User: What surface does this nanobody cover on its target, a RidA family protein from Pseudomonadota?

Target: MIKAVNVGAGFPGVSTATLSGEGEILFLSGHCPTDSNGDVVKGDFEAQVRAVFENLKATLAEAGVGFEAVAKLTTYVAHFEPSMLPIFKKVRNSYVNEACPPASALVTVPMLYDPAVLIEIDGFAVVPRQPK

Starting nanobody: QVQLVESGGGSVQPGGSLRLSCVVSGYTIKDYELGWFRQVPGKGLEWVSGIYGFDGSSYYADSVKGRFTISQDNAKNTVYLQMNSLKPEDTAMYYCAADGGTQSSGNGFGYWGKGTQVTVSS

In silico complex, binder last:
Amino acid sequence: MIKAVNVGAGFPGVSTATLSGEGEILFLSGHCPTDSNGDVVKGDFEAQVRAVFENLKATLAEAGVGFEAVAKLTTYVAHFEPSMLPIFKKVRNSYVNEACPPASALVTVPMLYDPAVLIEIDGFAVVPRQPK
Amino acid sequence: QVQLVESGGGSVQPGGSLRLSCVVSGYTIKDYELGWFRQVPGKGLEWVSGIYGFDGSSYYADSVKGRFTISQDNAKNTVYLQMNSLKPEDTAMYYCAADGGTQSSGNGFGYWGKGTQVTVSS
């Protein structure tokens, strides 16, 4: 499945690298903090982070997996302020696999595709092959 | 400019207690996450505990749950680690670390102290 490969200690919510076994790669498009109607959720940065992770959860479920299959996440944050980082990390850590967290990067950007969007996340997962 | 200074290490018998302090300057702990790490000689760095500055909530590695407590004092800009029921395997150099810095692209803590030694032996 997914195995953490860490230089030194692992960090909560992040592996230095992840190594996959046999499986199919599921590439995750950028997920935005949208509700079921496609509108940007109301609320603060934390509300947007939770909405993105709920949208990722739904996408993973469509592939028959959960966050245990996620090998890598890349996070894009618009209008970055230092206080956003611990908020993001607390929410992320409540969703990702604690035993083997994904490899991760966070990049700050001036703006995402919609000025109201503060966070977008893409990545990939490894879906185990089912016996045929 | 950001400095983290640990203190409170020392030698103690098994079952004893120690309280580590991490005094932070050039950085407002309330706005960030801080944590404690340890390094056992001959082994890699191990994460021990973290605290989210914005709400004071804390979390722990399984090896220390129920024995260690992380806390913060925003007035003193200081983070603490209360270590109870200490075991020989808790012997390590303990480091305070803080979120931020150029190495902190979401992958870990970018600011580190120099460490304080904790030794648990009979």

Reply: It covers a helical stretch from P82 to N93, a loop running through A9, F11, P12 and V14, and a strand around S104 and L106. Both chains are numbered sequentially, with no antibody scheme. All structures and binding outcomes here come from computation, not measurement.

User: What does G108K do in the binder's CDR3?

Reply: It gives a predicted loss. Glycine only grazes target F11 and K89, and with lysine no reliable pose emerges. A long, positive side chain may be hard to fit near K89.

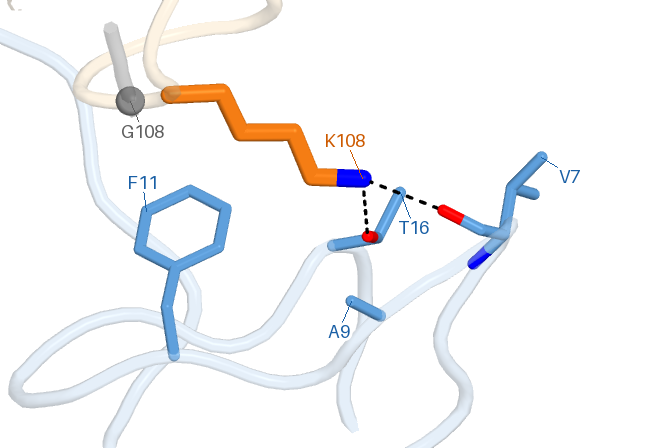
G108K near target V7, A9, F11 and T16, with the old side chain gray, the new one orange and target residues blue. The close-ups each come from a single predicted structure, whose polar contacts are dashed; only those that persist from model to model count as bonds in the text.

User: And N107K next door?

Reply: The prediction is essentially unchanged. Asparagine rests against target V14 and hydrogen-bonds to the S104 backbone, while lysine just brushes F11, V14 and T16. Those original contacts seem dispensable, but the starting sequence remains the working design.

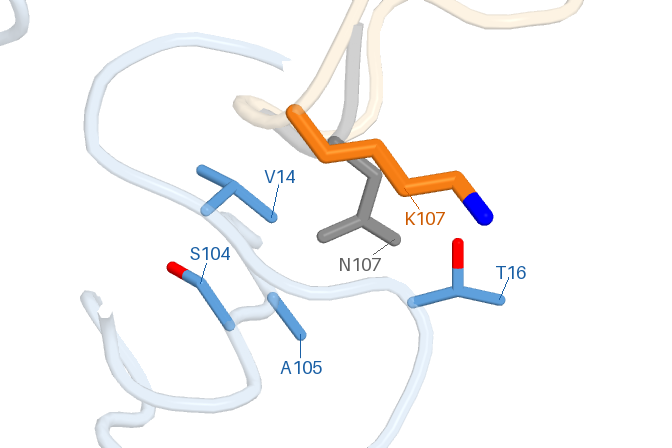
N107K with target V14, T16, S104 and A105.

User: How about D99V, also in CDR3?

Reply: It underperforms in silico. Aspartate lies against target L85 and K89, forming a salt bridge with the lysine. Valine cannot pair with that charge, which may be why its binding mode is uncertain.

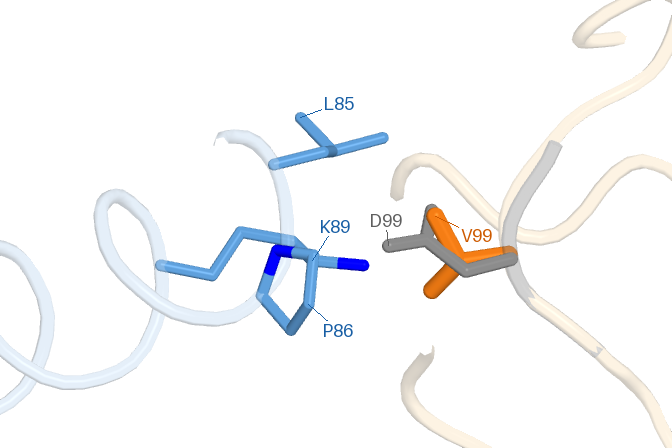
D99V laid onto the earlier design's pose, with target L85, P86 and K89.

User: What about Y59M/D99E?

Reply: The pair is computed to be unfavorable, with no dependable pose. Methionine replaces a CDR2 ring resting on target P12, and glutamate keeps the charge facing K89 but lengthens its reach. Either could be responsible.

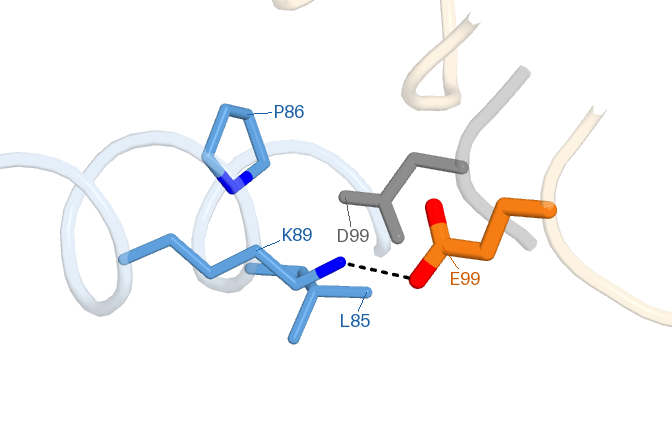
The D99E mutation with target L85, P86 and K89.

User: What happens with D55Q in CDR2?

Reply: A loss is predicted. Aspartate forms a salt bridge with target K90, and the glutamine design cannot be placed confidently. Polarity alone apparently does not replace the negative charge.

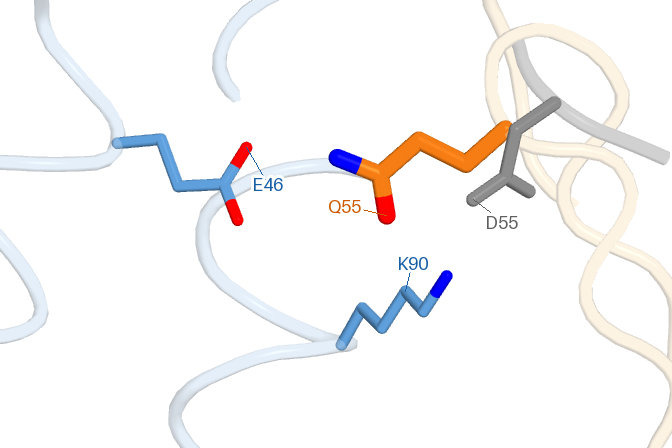
D55Q laid onto the earlier design's pose, with target E46 and K90.

User: How does E33Y fare in CDR1?

Reply: It underperforms in silico and leaves the pose unresolved. Glutamate is a second salt-bridge partner for target K89. Tyrosine removes that charge and adds bulk, so either might matter.

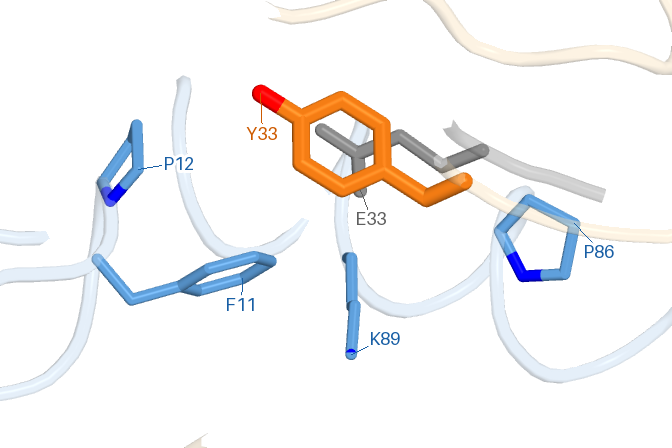
E33Y with target F11, P12, P86 and K89.

User: And E33A?

Reply: This is also a predicted loss, again without a trustworthy pose. Since small and large neutral replacements both fall short, the missing K89 salt bridge is the likelier explanation in this design.

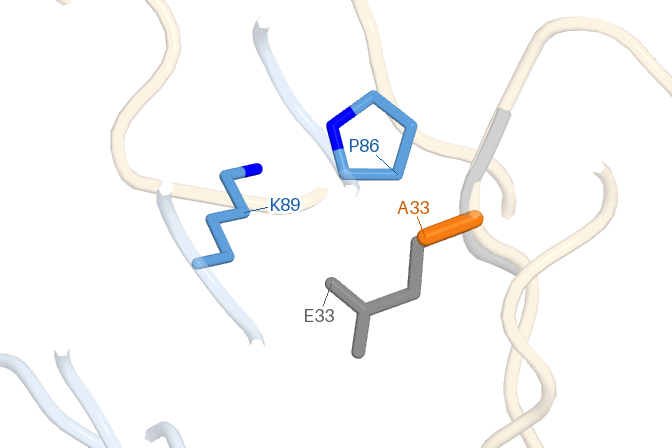
E33A with target P86 and K89.

User: What does F54D do?

Reply: It is computed to be unfavorable. This CDR2 phenylalanine covers target P86, I87 and K90, while aspartate yields no clear binding mode. Even beside a lysine, the patch seems to prefer a nonpolar ring to another acid.

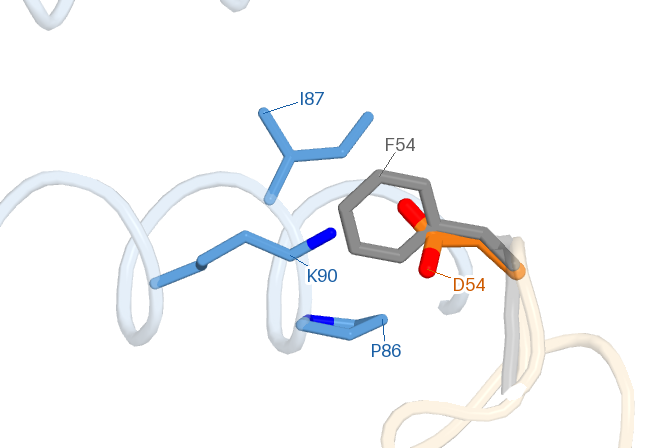
F54D with target P86, I87 and K90.

User: What about D31F in CDR1?

Reply: The design underperforms in silico, and its placement is unreliable. Aspartate only skims target P82, S83 and P86, so the contacts do little to explain this.

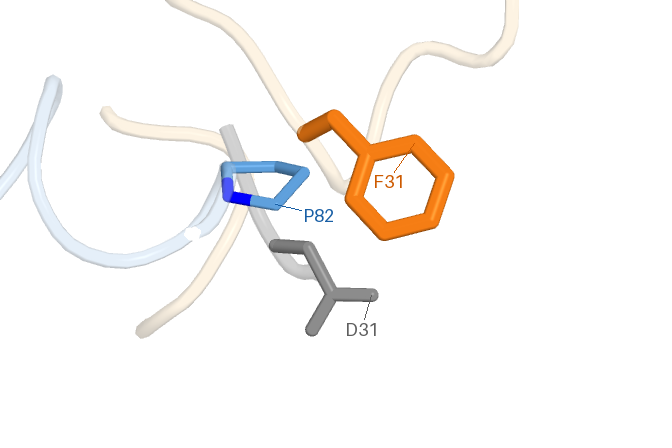
D31F with target P82.

User: How does Y59F compare?

Reply: It brings a predicted loss. Tyrosine sits on target P12, and phenylalanine keeps the ring yet gives no convincing pose. The hydroxyl may matter, although no hydrogen bond to the target is evident.

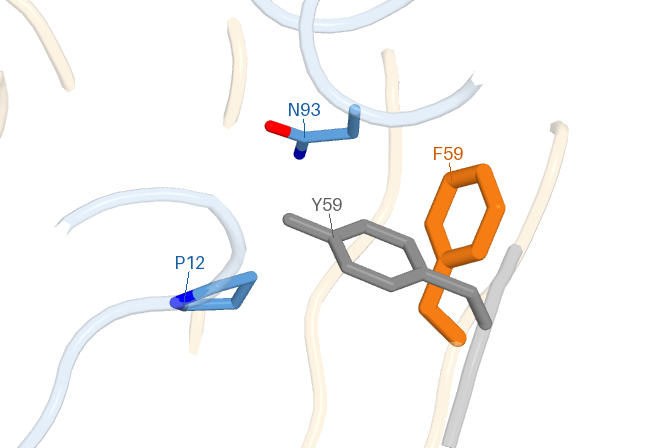
Y59F with target P12 and N93.

User: And Y59E?

Reply: That too is computed to be unfavorable, with the pose in doubt. Glutamate offers no flat face for target P12. Together with Y59F, this suggests that the position prefers the whole tyrosine.

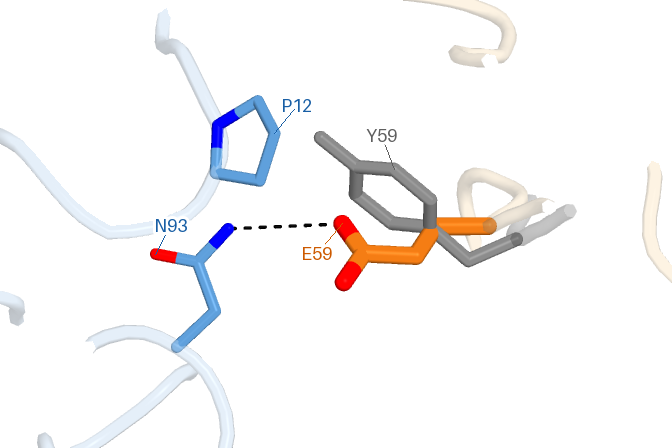
Y59E with target P12 and N93.

User: What comes of Y32F/T102E?

Reply: It is a predicted gain and becomes the working design. In CDR1, phenylalanine leans on target P82 just as tyrosine does. In CDR3, neither threonine nor glutamate makes a consistent target contact at this stage. The contacts do not explain the gain, and neither mutation can take sole credit.

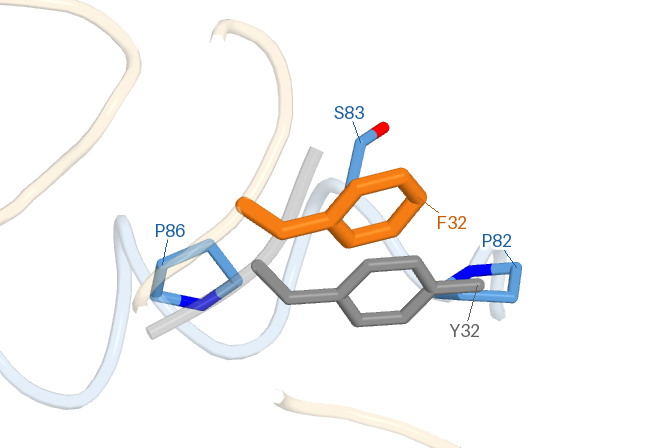
The Y32F mutation with target P82, S83 and P86.

User: What does Y52R do in CDR2?

Reply: It causes a large predicted loss. Tyrosine lies against target P86 and K90 and hydrogen-bonds to N93, whereas arginine gives no credible pose. It plausibly suffers from losing the ring and bringing positive charge near the target's lysines.

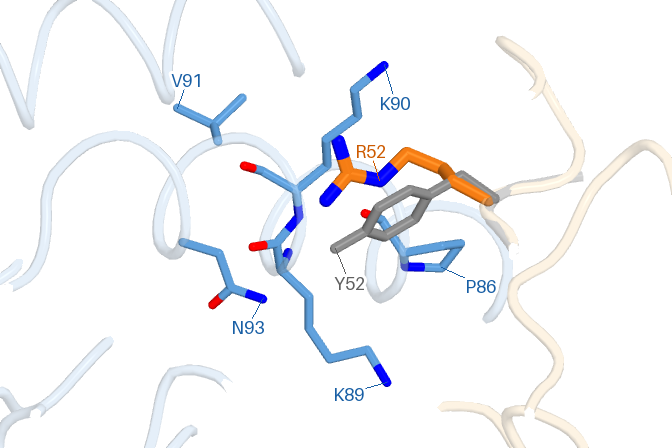
Y52R laid onto the earlier design's pose, with target P86, K89, K90, V91 and N93.

User: How about G100A in CDR3?

Reply: It outperforms the working design in silico and is carried forward. Glycine has no stable target contact and alanine merely grazes L85, but the pose shifts. Binder D31 now meets target P82, E33 meets F11, and framework F37 meets G10. Meanwhile, F32 loses its hold on P82, and E33 loses its salt bridge to K89. Alanine may act by restricting the loop's flexibility.

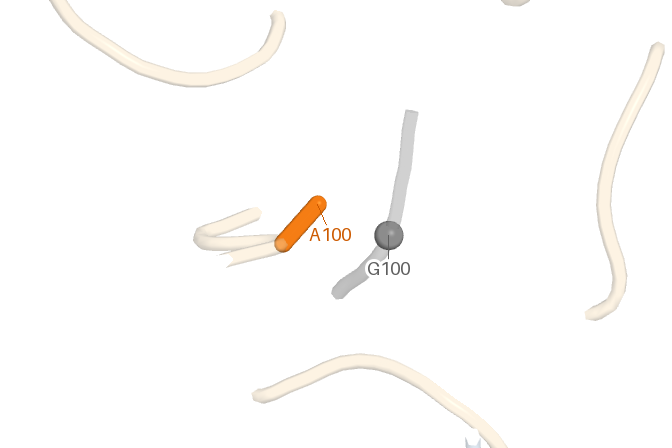
G100A, with no target residue close enough to be drawn.

User: And F32L/S105T?

Reply: The pair underperforms badly in silico. Leucine brushes target P86 as phenylalanine does, while threonine in CDR3 loses serine's faint contacts with V7 and T16. Binder E33 regains its K89 salt bridge and F109 reaches target F11, but binder A97 and D99 both lose their packing against F11. That rearrangement may be costly, though the two mutations cannot be separated.

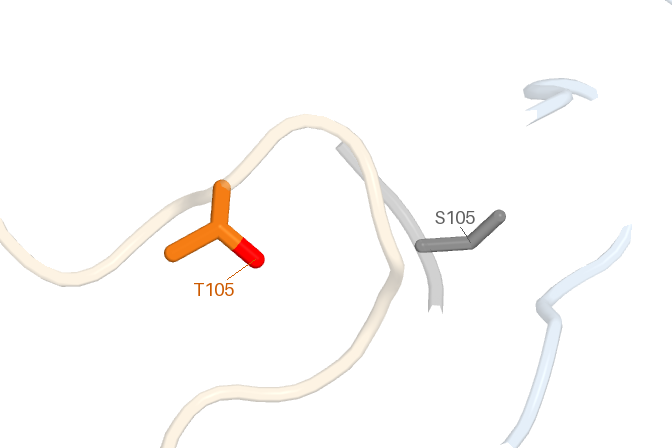
S105T, with the old binder laid onto the new pose and no target residue close enough to be drawn.

User: What does F109I do in CDR3?

Reply: It is computed to be favorable, so it joins the working design. Phenylalanine makes no lasting target contact, whereas isoleucine nestles against G10 and F11. The compact, branched side chain probably fits this loop better.

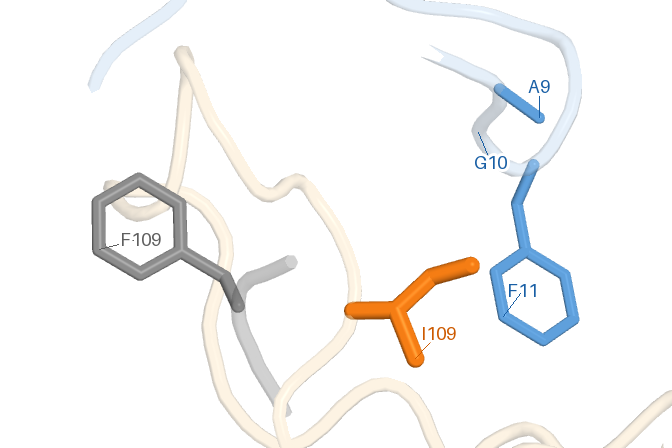
F109I with target A9, G10 and F11.

User: What about Y52D?

Reply: The predicted loss is large. Tyrosine here contacts target P86, K89 and K90 and hydrogen-bonds to N93, while aspartate leaves no reliable pose. With both charges faring poorly, the ring and its hydroxyl look like what counts.

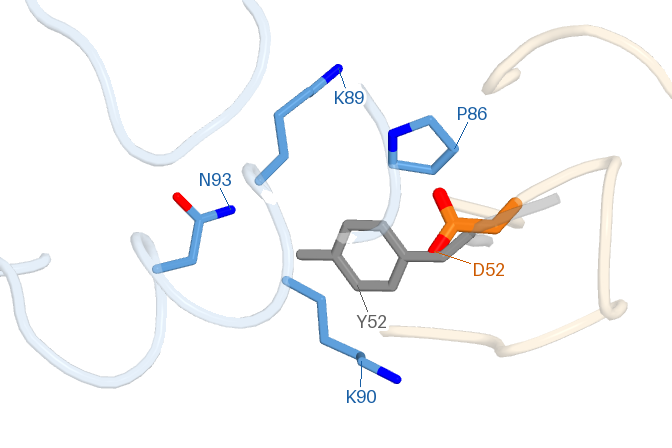
Y52D with target P86, K89, K90 and N93.

User: And F32R?

Reply: It makes little computed difference, and the working design keeps F32. Both side chains only skim target P86, suggesting that this position contributes little in the shifted pose.

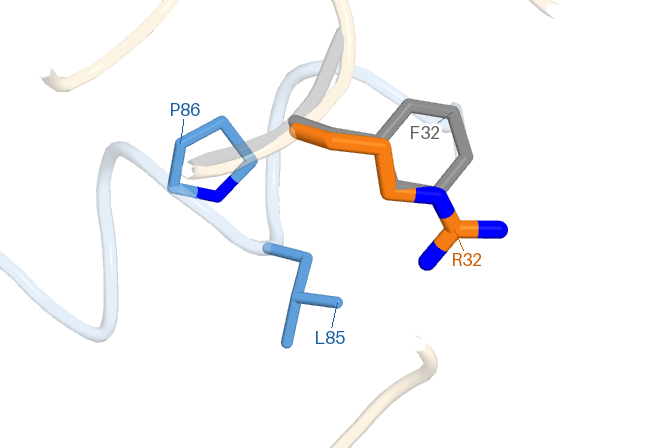
F32R with target L85 and P86.

User: Which design comes out best overall?

Reply: The one carrying Y32F/G100A/T102E/F109I, which far outperforms the start in silico, though its predicted interface is only moderately confident. Here binder E102 forms a salt bridge with target R92, hydrogen-bonds to S104 and lies along S104, A105 and L106, contacts absent when it first appears.

Final nanobody: QVQLVESGGGSVQPGGSLRLSCVVSGYTIKDFELGWFRQVPGKGLEWVSGIYGFDGSSYYADSVKGRFTISQDNAKNTVYLQMNSLKPEDTAMYYCAADAGEQSSGNGIGYWGKGTQVTVSS

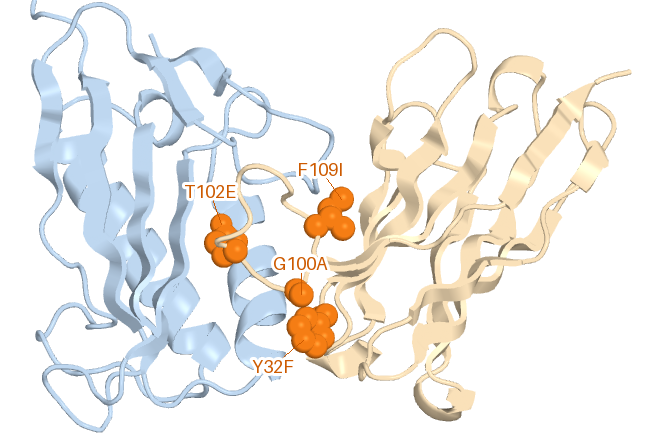
The whole final complex, with the target pale blue, the binder pale orange and side chains that differ from the start as orange spheres.

User: So what does this target want from a binder?

Reply: Along the helix, the predictions favor aromatic rings and acids: binder Y52 and F54 over target P86 to K90, with Y52 also bonding to N93, and D55 and D99 paired with K90 and K89. Binder E102 adds a partner for R92, though its effect is never isolated.

On the target's A9 to P12 loop, they favor close, largely nonpolar packing from binder I109, Y59 and framework F37, L45 and W47. Alanine is preferred to glycine at binder position 100. Binder E33 seems worth keeping, although it ends up against F11 with no salt bridge.

They disfavor charges in place of binder Y52, F54 or Y59, removing the Y59 hydroxyl, neutralizing E33, D55 or D99, and introducing phenylalanine at 31 or lysine at 108.